Biochemist: What surface does this binder cover on the DUF433 domain-containing protein from a Candidatus Lokiarchaeota archaeon?

The target sequence is: MSDLIESNPEILGGKPVIKGTRIPVALIYELVGLNYAIDEIQKEYPHLDRQILLKVIELGNDALKNLSQVNLDNILSKEVQ

The starting binder, an 89-residue minibinder, is: GEEEEELREALAKIIRKLIIVIQKLKSEAKKSPKISKIVRRAFFKIHFIAIEIKIFPKSMSEEQKEEYLKEQKKELEELLKELEKLLKQ

Co-folded model of the target and the binder:
């Protein structure tokens, strides 16, 4: 998780960003929530690799599983294609 | 601290309820693009909250963590209420 996401007080007040960028993780999840496909996100942020975006989403699935103790694999795989 | 742990547990409980309601709304979401949008945004909002509370920066005080958790608890309680209304429509 820490390899892909970082929190630096000097960047957006410490809000989680994609490592090496100023792009908030919140923005990625907002766009996915608005039904943006990964390719559409890449049009807005061409420097974000598809693998990075998919791993960020996977990390959220894992974090939510750990917090809620609910298996989300079937739900999440359908929502992000 | 003890208060942070209580807030995390309360948040986890609300999130479990949200996941159940989201699953129950799947059939309604298929019929309504409006409900589909609400459900999808809710689903990915709880994912982001799970990440954010896992990665609190070390510069964040215990008081700041507790305030964030209280804020999210209120937000998710309102979201749960909204989604439960959609089940009753």
């Amino acid at each position: 998780m820490s390899d892909l996401i970082e929190s630096n007080p000097e960047i957006l007040g410490g809000k989680p960003v994609i490592k090496g960028t100023r792009i908030p993780v919140a923005l990625i999840y907002e766009l996915v929530g608005l039904n943006y496909a990964i390719d559409e996100i890449q049009k807005e942020y061409p420097h974000l690799d598809r693998q990075i975006l998919l791993k960020v989403i996977e990390l959220g699935n894992d974090a939510l599983k750990n917090l809620s103790q609910v298996n989300l694999d079937n739900i999440l795989s359908k929502e992000v294609q | 601290g003890e208060e942070e742990e209580e807030l995390r547990e309360a948040l986890a409980k609300i999130i479990r309820k949200l996941i159940i309601v989201i699953q129950k709304l799947k059939s309604e979401a298929k019929k309504s693009p409006k409900i589909s949008k609400i459900v999808r945004r809710a689903f990915f909002k709880i994912h982001f909250i799970a990440i954010e509370i896992k990665i609190f920066p070390k510069s964040m005080s215990e008081e700041q963590k507790e305030e964030y958790l209280k804020e999210q608890k209120k937000e998710l309680e309102e979201l749960l209420k909204e989604l439960e209304k959609l089940l009753k429509q």

Structural biologist: A largely hydrophobic, helical face. The binder's second helix lies across the target's Tyr29, Gly60 and Leu64, while its first reaches Leu67 and Ile75. All structures and binding effects here, however plausible, are computed rather than measured.

Biochemist: Take the swaps R41Q/F44V/A50F. The binder's Arg41 touches target Gly33 and Leu34, its Phe44 sits among Tyr29, Val32 and Leu76, and its Ala50 meets Ala63 and Leu64. How would you characterise the outcome?

Structural biologist: Severely impaired binding is predicted, with no reliable pose. Shrinking position 44 may leave a cavity and enlarging 50 may cause crowding, but the effects can't be separated.

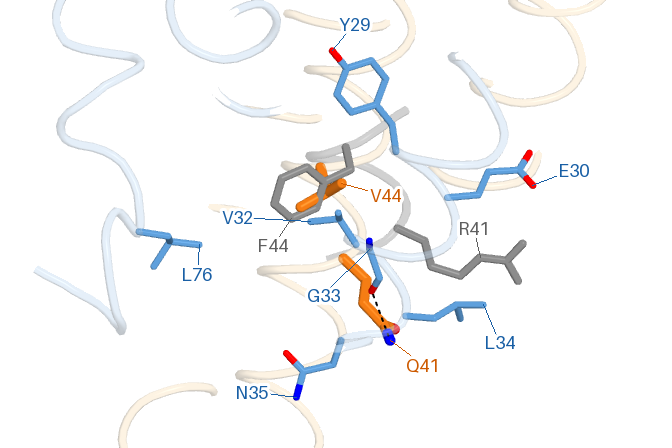
F44V and R41Q near target Tyr29, Gly33 and Leu34, with old side chains gray, new ones orange and target residues blue. Here and below, any dashes link polar atoms that lie close in one sampled model; the discussion ignores those that don't recur across predictions.

Biochemist: In R8L/F44Y/F56Q, binder Arg8 grazes target Leu67, Phe44 occupies that same patch, and Phe56, in a loop, has no lasting contact. True or false: this variant binds less tightly than the start.

Structural biologist: False; it is predicted to bind more tightly and becomes the incumbent, the design to beat. Leu8 still only grazes, and Tyr44 keeps target Tyr29, Val32 and Gly33. Gln56 hydrogen-bonds to the target's Gly13 backbone and touches Gly14 and Lys15. Engaging that loop may help, although the binder's Arg40 loses its salt bridge to Glu79.

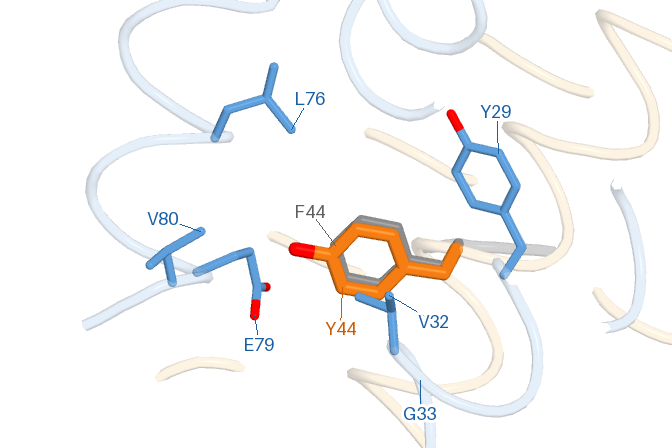
F44Y beside target Tyr29, Val32 and Gly33.

Biochemist: Along helix 2, Ile46 touches target Leu64, His47 meets Tyr29, Gly60, Asn61 and Leu64, Ile51 reaches Pro16, Val25 and Leu59, and Ile55 meets Ile5, Ser7 and Pro16. Would I46V/H47M/I51F/I55V tighten or loosen the grip?

Structural biologist: Tighten it, by prediction, so all four are carried forward. Met47 lies against target Tyr29, Gly60 and Asn61, Phe51 adds Ile5, and both valines touch less. The ring may fill this greasy hollow better, though no swap is isolated here.

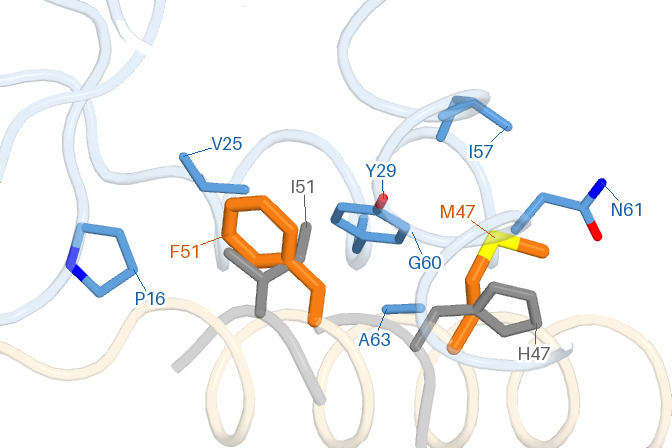
I51F and H47M among target Pro16, Val25, Tyr29 and Gly60.

Biochemist: Ile15, on binder helix 1, brushes target Leu64, Leu67 and Ser68. Would I15V compromise the hold?

Structural biologist: Unlikely; the modelled hold stays about the same, and so the incumbent remains. Valine rests on target Leu67, so the extra carbon seems dispensable.

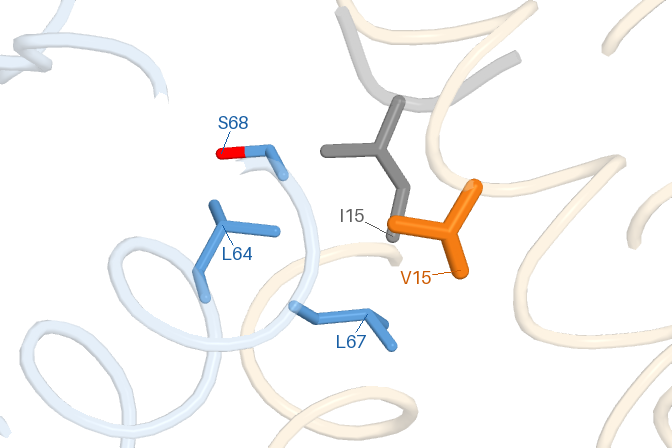
I15V near target Leu64, Leu67 and Ser68.

Biochemist: The binder's loop residue Pro57 touches target Gly14. Would you expect P57E to loosen the hold?

Structural biologist: No, the computed hold is essentially unchanged, and proline stays. Glutamate finds no steady partner, suggesting that the contact matters little in this design.

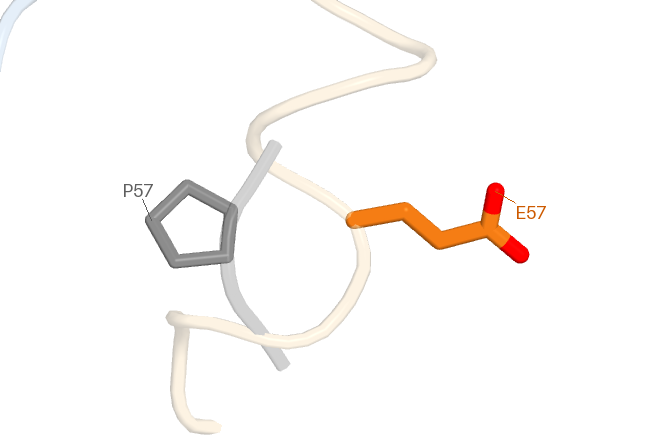
P57E, with the old binder laid onto the new pose and no target residue close enough to draw.

Biochemist: Glu52, on binder helix 2, lies against target Pro16. What is the outcome of E52F?

Structural biologist: Improved binding is predicted, making this the incumbent. Phe52 meets the same proline, and an aromatic face probably suits that nonpolar ring better than a carboxylate does. The binder's Pro57 now touches Pro16 too, and its Ser59 hydrogen-bonds to the target's Ser7 backbone.

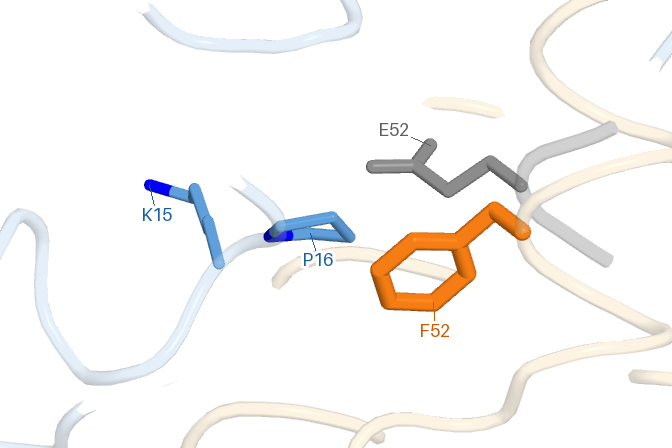
E52F beside target Lys15 and Pro16.

Biochemist: Binder Lys26 skims target Asn74, Phe52 and Pro57 touch Pro16, and Tyr68, on helix 3, meets Lys15. True or false: K26N/F52V/P57K/Y68Q binds less tightly than the incumbent.

Structural biologist: True, according to the prediction, so it is dropped. Val52 hardly reaches target Pro16, and the other new residues make no stable contact. Uncovering that target loop is a plausible cause.

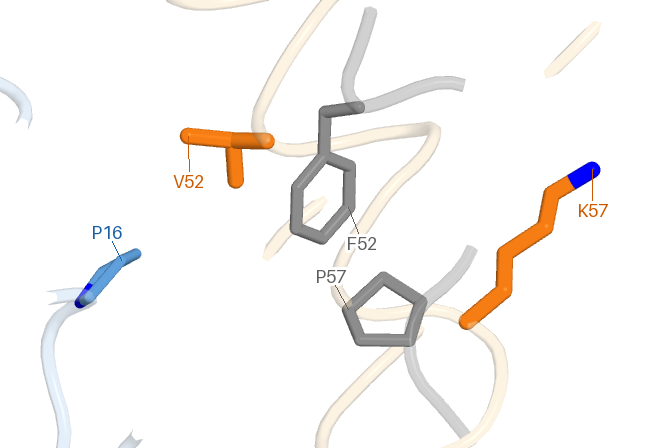
P57K and F52V near target Pro16, with the old binder laid onto the new pose.

Biochemist: Binder Gly1 is clear of the target, Ile15 touches its Leu67, and Phe52 its Pro16. Would G1S/I15V/F52E tighten or loosen the grip?

Structural biologist: Loosen it, the modelling says. Ser1 stays clear and Val15 keeps target Leu67, but Glu52 only brushes Pro16, and the binder's Pro57 lets go of it. Since I15V was neutral earlier, losing the ring is the likeliest reason.

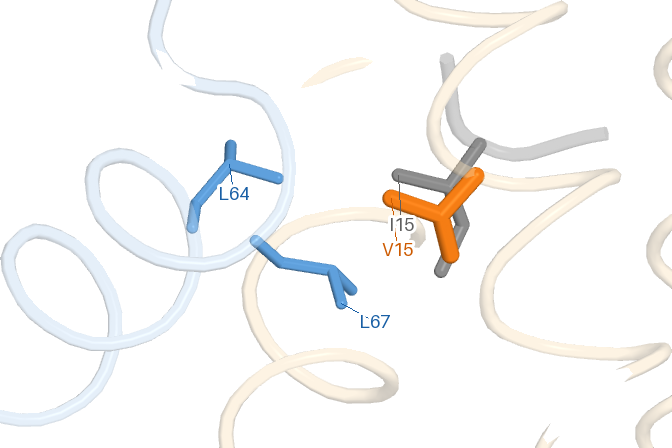
I15V beside target Leu64 and Leu67.

Biochemist: Binder Phe51 nestles among target Ile5, Pro16, Val25 and Leu59. Would F51V compromise the hold?

Structural biologist: Yes, a weaker hold is predicted. Valine touches target Tyr29 and Leu59 but misses Ile5, Pro16 and Val25. It is presumably too short to span the hollow.

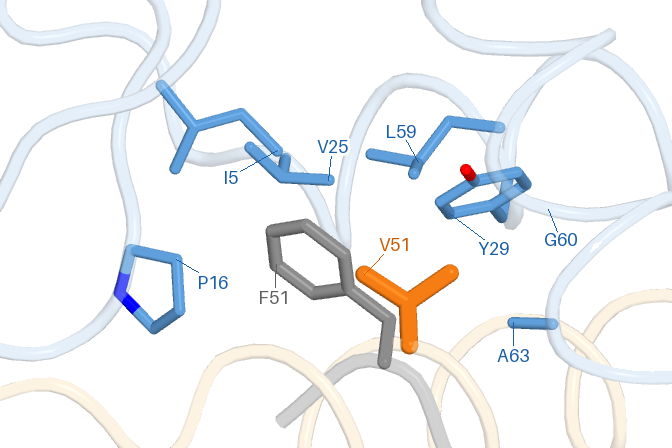
F51V among target Ile5, Pro16, Val25, Tyr29 and Leu59.

Biochemist: Binder Gln23 grazes target Val70, Asn71 and Ile75, Arg40 hydrogen-bonds to Asn35 and the Val32 backbone, and Ser59 bonds to Ser7. Would you expect Q23V/R40L/S59N to loosen the hold?

Structural biologist: No, it is predicted to be about level, and the incumbent stands. Val23 skims target Ile75, and Asn59 still bonds to Ser7. Leu40 gives up arginine's hydrogen bonds but adds contact with target Leu76, which may compensate.

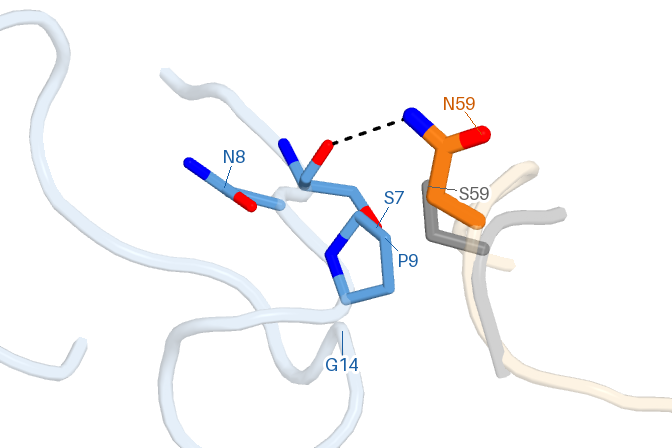
S59N near target Ser7, Asn8 and Pro9.

Biochemist: Binder Phe48 covers target Val25, Ala26 and Tyr29, Lys54 touches Ala63, and Met60 lies on Gly14 and Lys15. How would you characterise F48N/K54N/M60V?

Structural biologist: Binding is predicted to be impaired. Asn54 keeps target Ala63, but Asn48 loses Val25 and Val60 loses Lys15. A small polar group probably suits the patch under position 48 poorly, though the shortened 60 may share the blame.

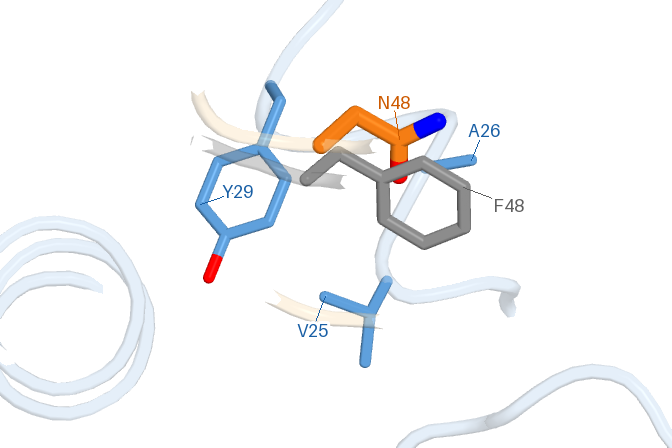
F48N beside target Val25, Ala26 and Tyr29.

Biochemist: Consider M60H alone, replacing that methionine on target Gly14 and Lys15. True or false: it binds less tightly than the incumbent.

Structural biologist: True, its predicted binding is weaker. Histidine touches target Pro9 instead, and the binder's Phe51 slips off Pro16. A flexible, nonpolar chain may follow this loop better than a rigid, polar ring.

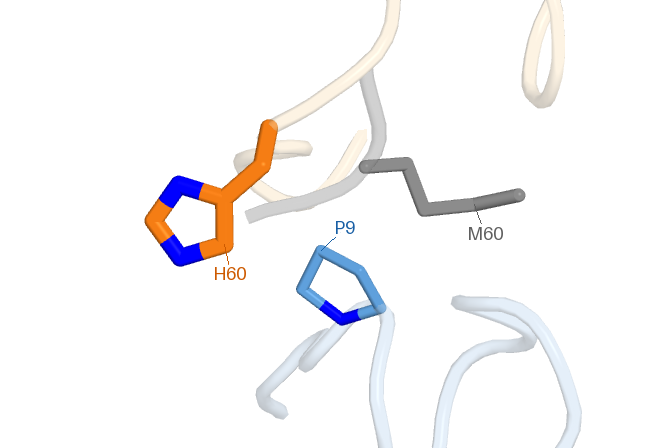
M60H near target Pro9, with the old binder laid onto the new pose.

Biochemist: Binder Ser59 bonds to target Ser7 and touches Asn8 and Pro9. Would S59N by itself tighten or loosen the grip?

Structural biologist: Neither, going by the prediction, so serine stays. Asparagine keeps the bond to the target's Ser7 backbone and the Pro9 contact, which may be enough.

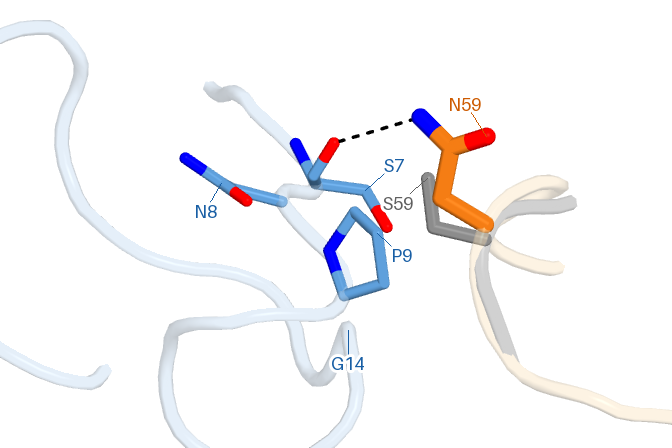
S59N alone, beside target Ser7, Asn8 and Pro9.

Biochemist: Binder Ile19 touches target Leu64, Ile22 touches Ile75, Arg40 bonds to Val32 and Asn35, and Pro57 meets Pro16. Would I19M/I22V/R40T/P57Y compromise the hold?

Structural biologist: Yes, the computed loss is large. Met19 adds target Val70, but Val22 scarcely reaches Ile75, Thr40 makes neither hydrogen bond, and Tyr57 has no steady contact. Several losses may add up.

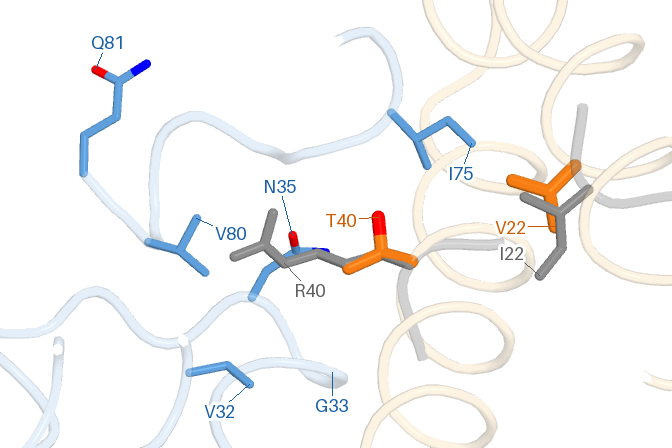
R40T and I22V near target Val32, Asn35 and Ile75.

Biochemist: Would you expect P57T alone, replacing the proline against target Pro16, to loosen the hold?

Structural biologist: Yes, it loosens greatly in the prediction, and the pose changes. Threonine makes no lasting contact. Proline may shape the binder's loop, yet glutamate was tolerated before Phe52 arrived, so the contacts don't fully explain this.

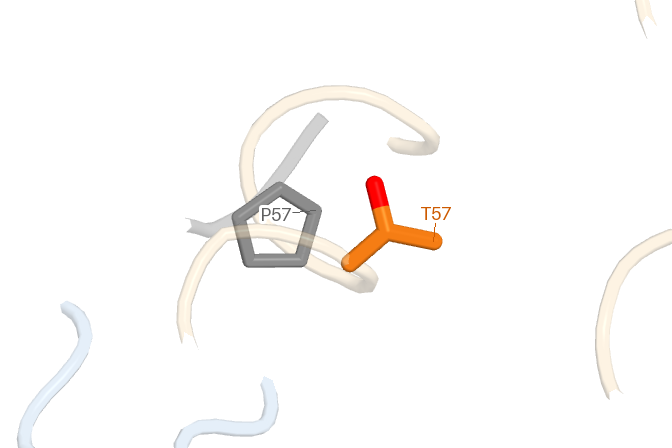
P57T, with the old binder laid onto the new pose and no target residue within drawing range.

Biochemist: Binder Val46 touches target Leu64, Phe51 fills the hollow by Ile5 and Val25, and Val55 grazes Met1. What is the outcome of V46L/F51W/V55A?

Structural biologist: Roughly unchanged binding is expected, so nothing is carried forward. Leu46 keeps target Leu64, Ala55 falls out of contact, and Trp51 retains Ile5, Pro16 and Leu59. The hollow seems to accept another large aromatic.

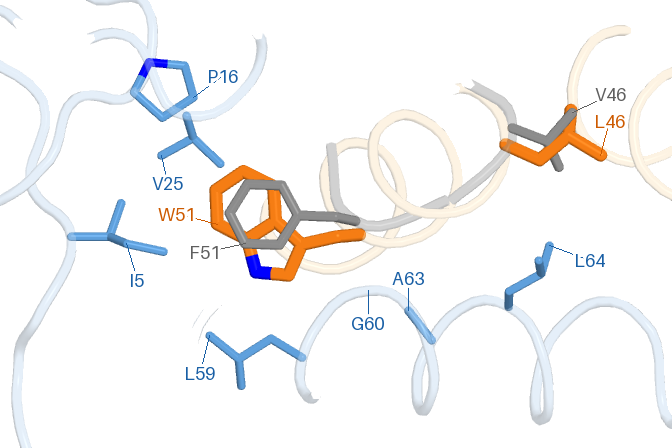
F51W and V46L near target Ile5, Pro16, Leu59 and Leu64.

Biochemist: Ala29, on binder helix 1, has no steady target contact. True or false: A29M binds less tightly than the incumbent.

Structural biologist: False; predicted binding is roughly equal, and alanine stays. Methionine just brushes target Leu76, probably too lightly to matter.

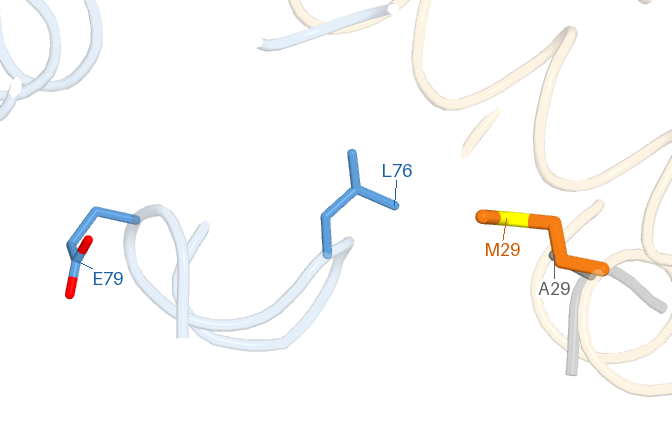
A29M near target Leu76 and Glu79.

Biochemist: Binder Ala12 touches target Leu67, Ala29 is free, and Phe43 meets Leu64, Ile75 and Leu76. Would A12M/A29M/F43L tighten or loosen the grip?

Structural biologist: Neither, as modelled, leaving the incumbent in place. Leu43 keeps only target Leu76, while Met12 stays on Leu67 and Met29 reaches Ile75. The gains and losses may cancel.

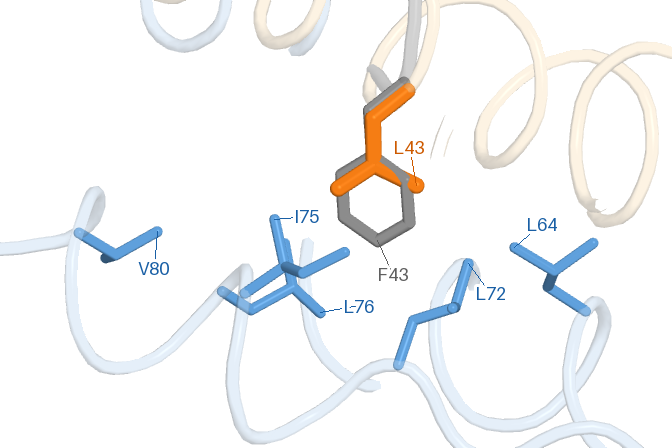
F43L among target Leu64, Ile75 and Leu76.

Biochemist: Binder Ala12 rests on target Leu67, Arg40 bonds to Val32 and Asn35, and Phe51 sits in its hollow. Would A12V/R40M/F51I compromise the hold?

Structural biologist: Yes, and the predicted drop is steep. Val12 keeps target Leu67, Met40 only skims Gly33 and Ile75, and Ile51 trades Pro16 and Val25 for Tyr29 and Gly60. That echoes F51V, though the other swaps may contribute.

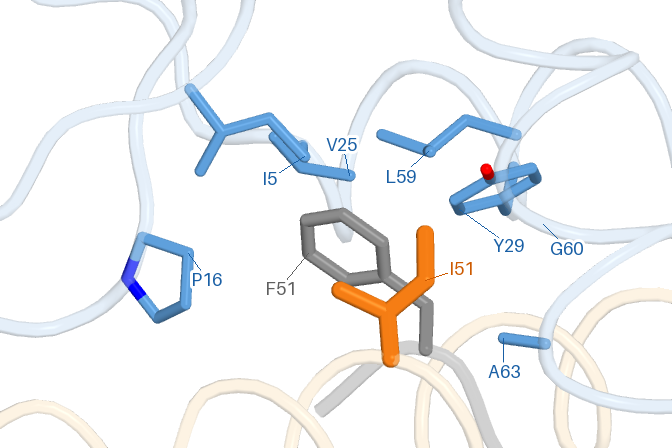
F51I among target Ile5, Pro16, Val25, Tyr29 and Gly60.

Biochemist: Which design comes out best overall?

Structural biologist: The one carrying R8L/F44Y/I46V/H47M/I51F/E52F/I55V/F56Q. It is predicted to bind far better than the start, with a confidently modelled interface.

Its sequence is: GEEEEELLEALAKIIRKLIIVIQKLKSEAKKSPKISKIVRRAFYKVMFIAFFIKVQPKSMSEEQKEEYLKEQKKELEELLKELEKLLKQ

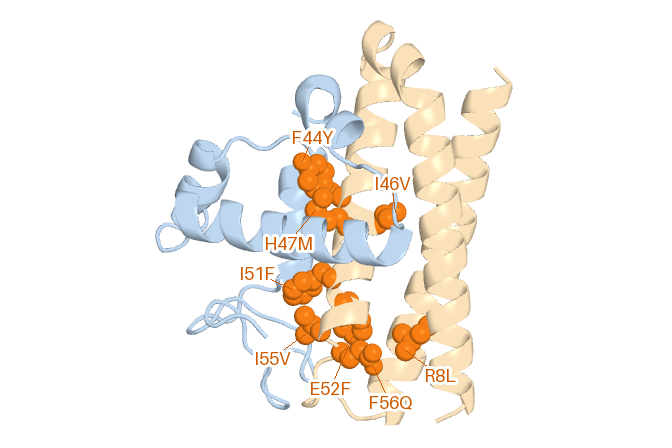
The final complex, with the target pale blue, the binder pale orange and side chains that differ from the start as orange spheres.

Biochemist: What does this target want from a binder?

Structural biologist: The predictions favor a hydrophobic, aromatic-rich helix. The clearest cases are a large aromatic at binder position 51, for the hollow between target Ile5, Pro16, Val25 and Leu59, and phenylalanine at 52 against Pro16. The binder's Tyr44, Met47 and Phe48 surround target Tyr29, though they are only tested alongside other swaps.

In the binder's loop, the predictions favor proline at 57, methionine at 60 against target Gly14 and Lys15, and serine or asparagine at 59 to bond with Ser7. Binder positions 12, 15, 29 and 43 appear more forgiving, and leucine can stand in for Arg40 in one combination.

They argue against small branched residues at binder position 51, glutamate at 52, threonine at 57 and histidine at 60. Less certainly, they also disfavor shrinking the rings at 44 and 48 or adding bulk at 50.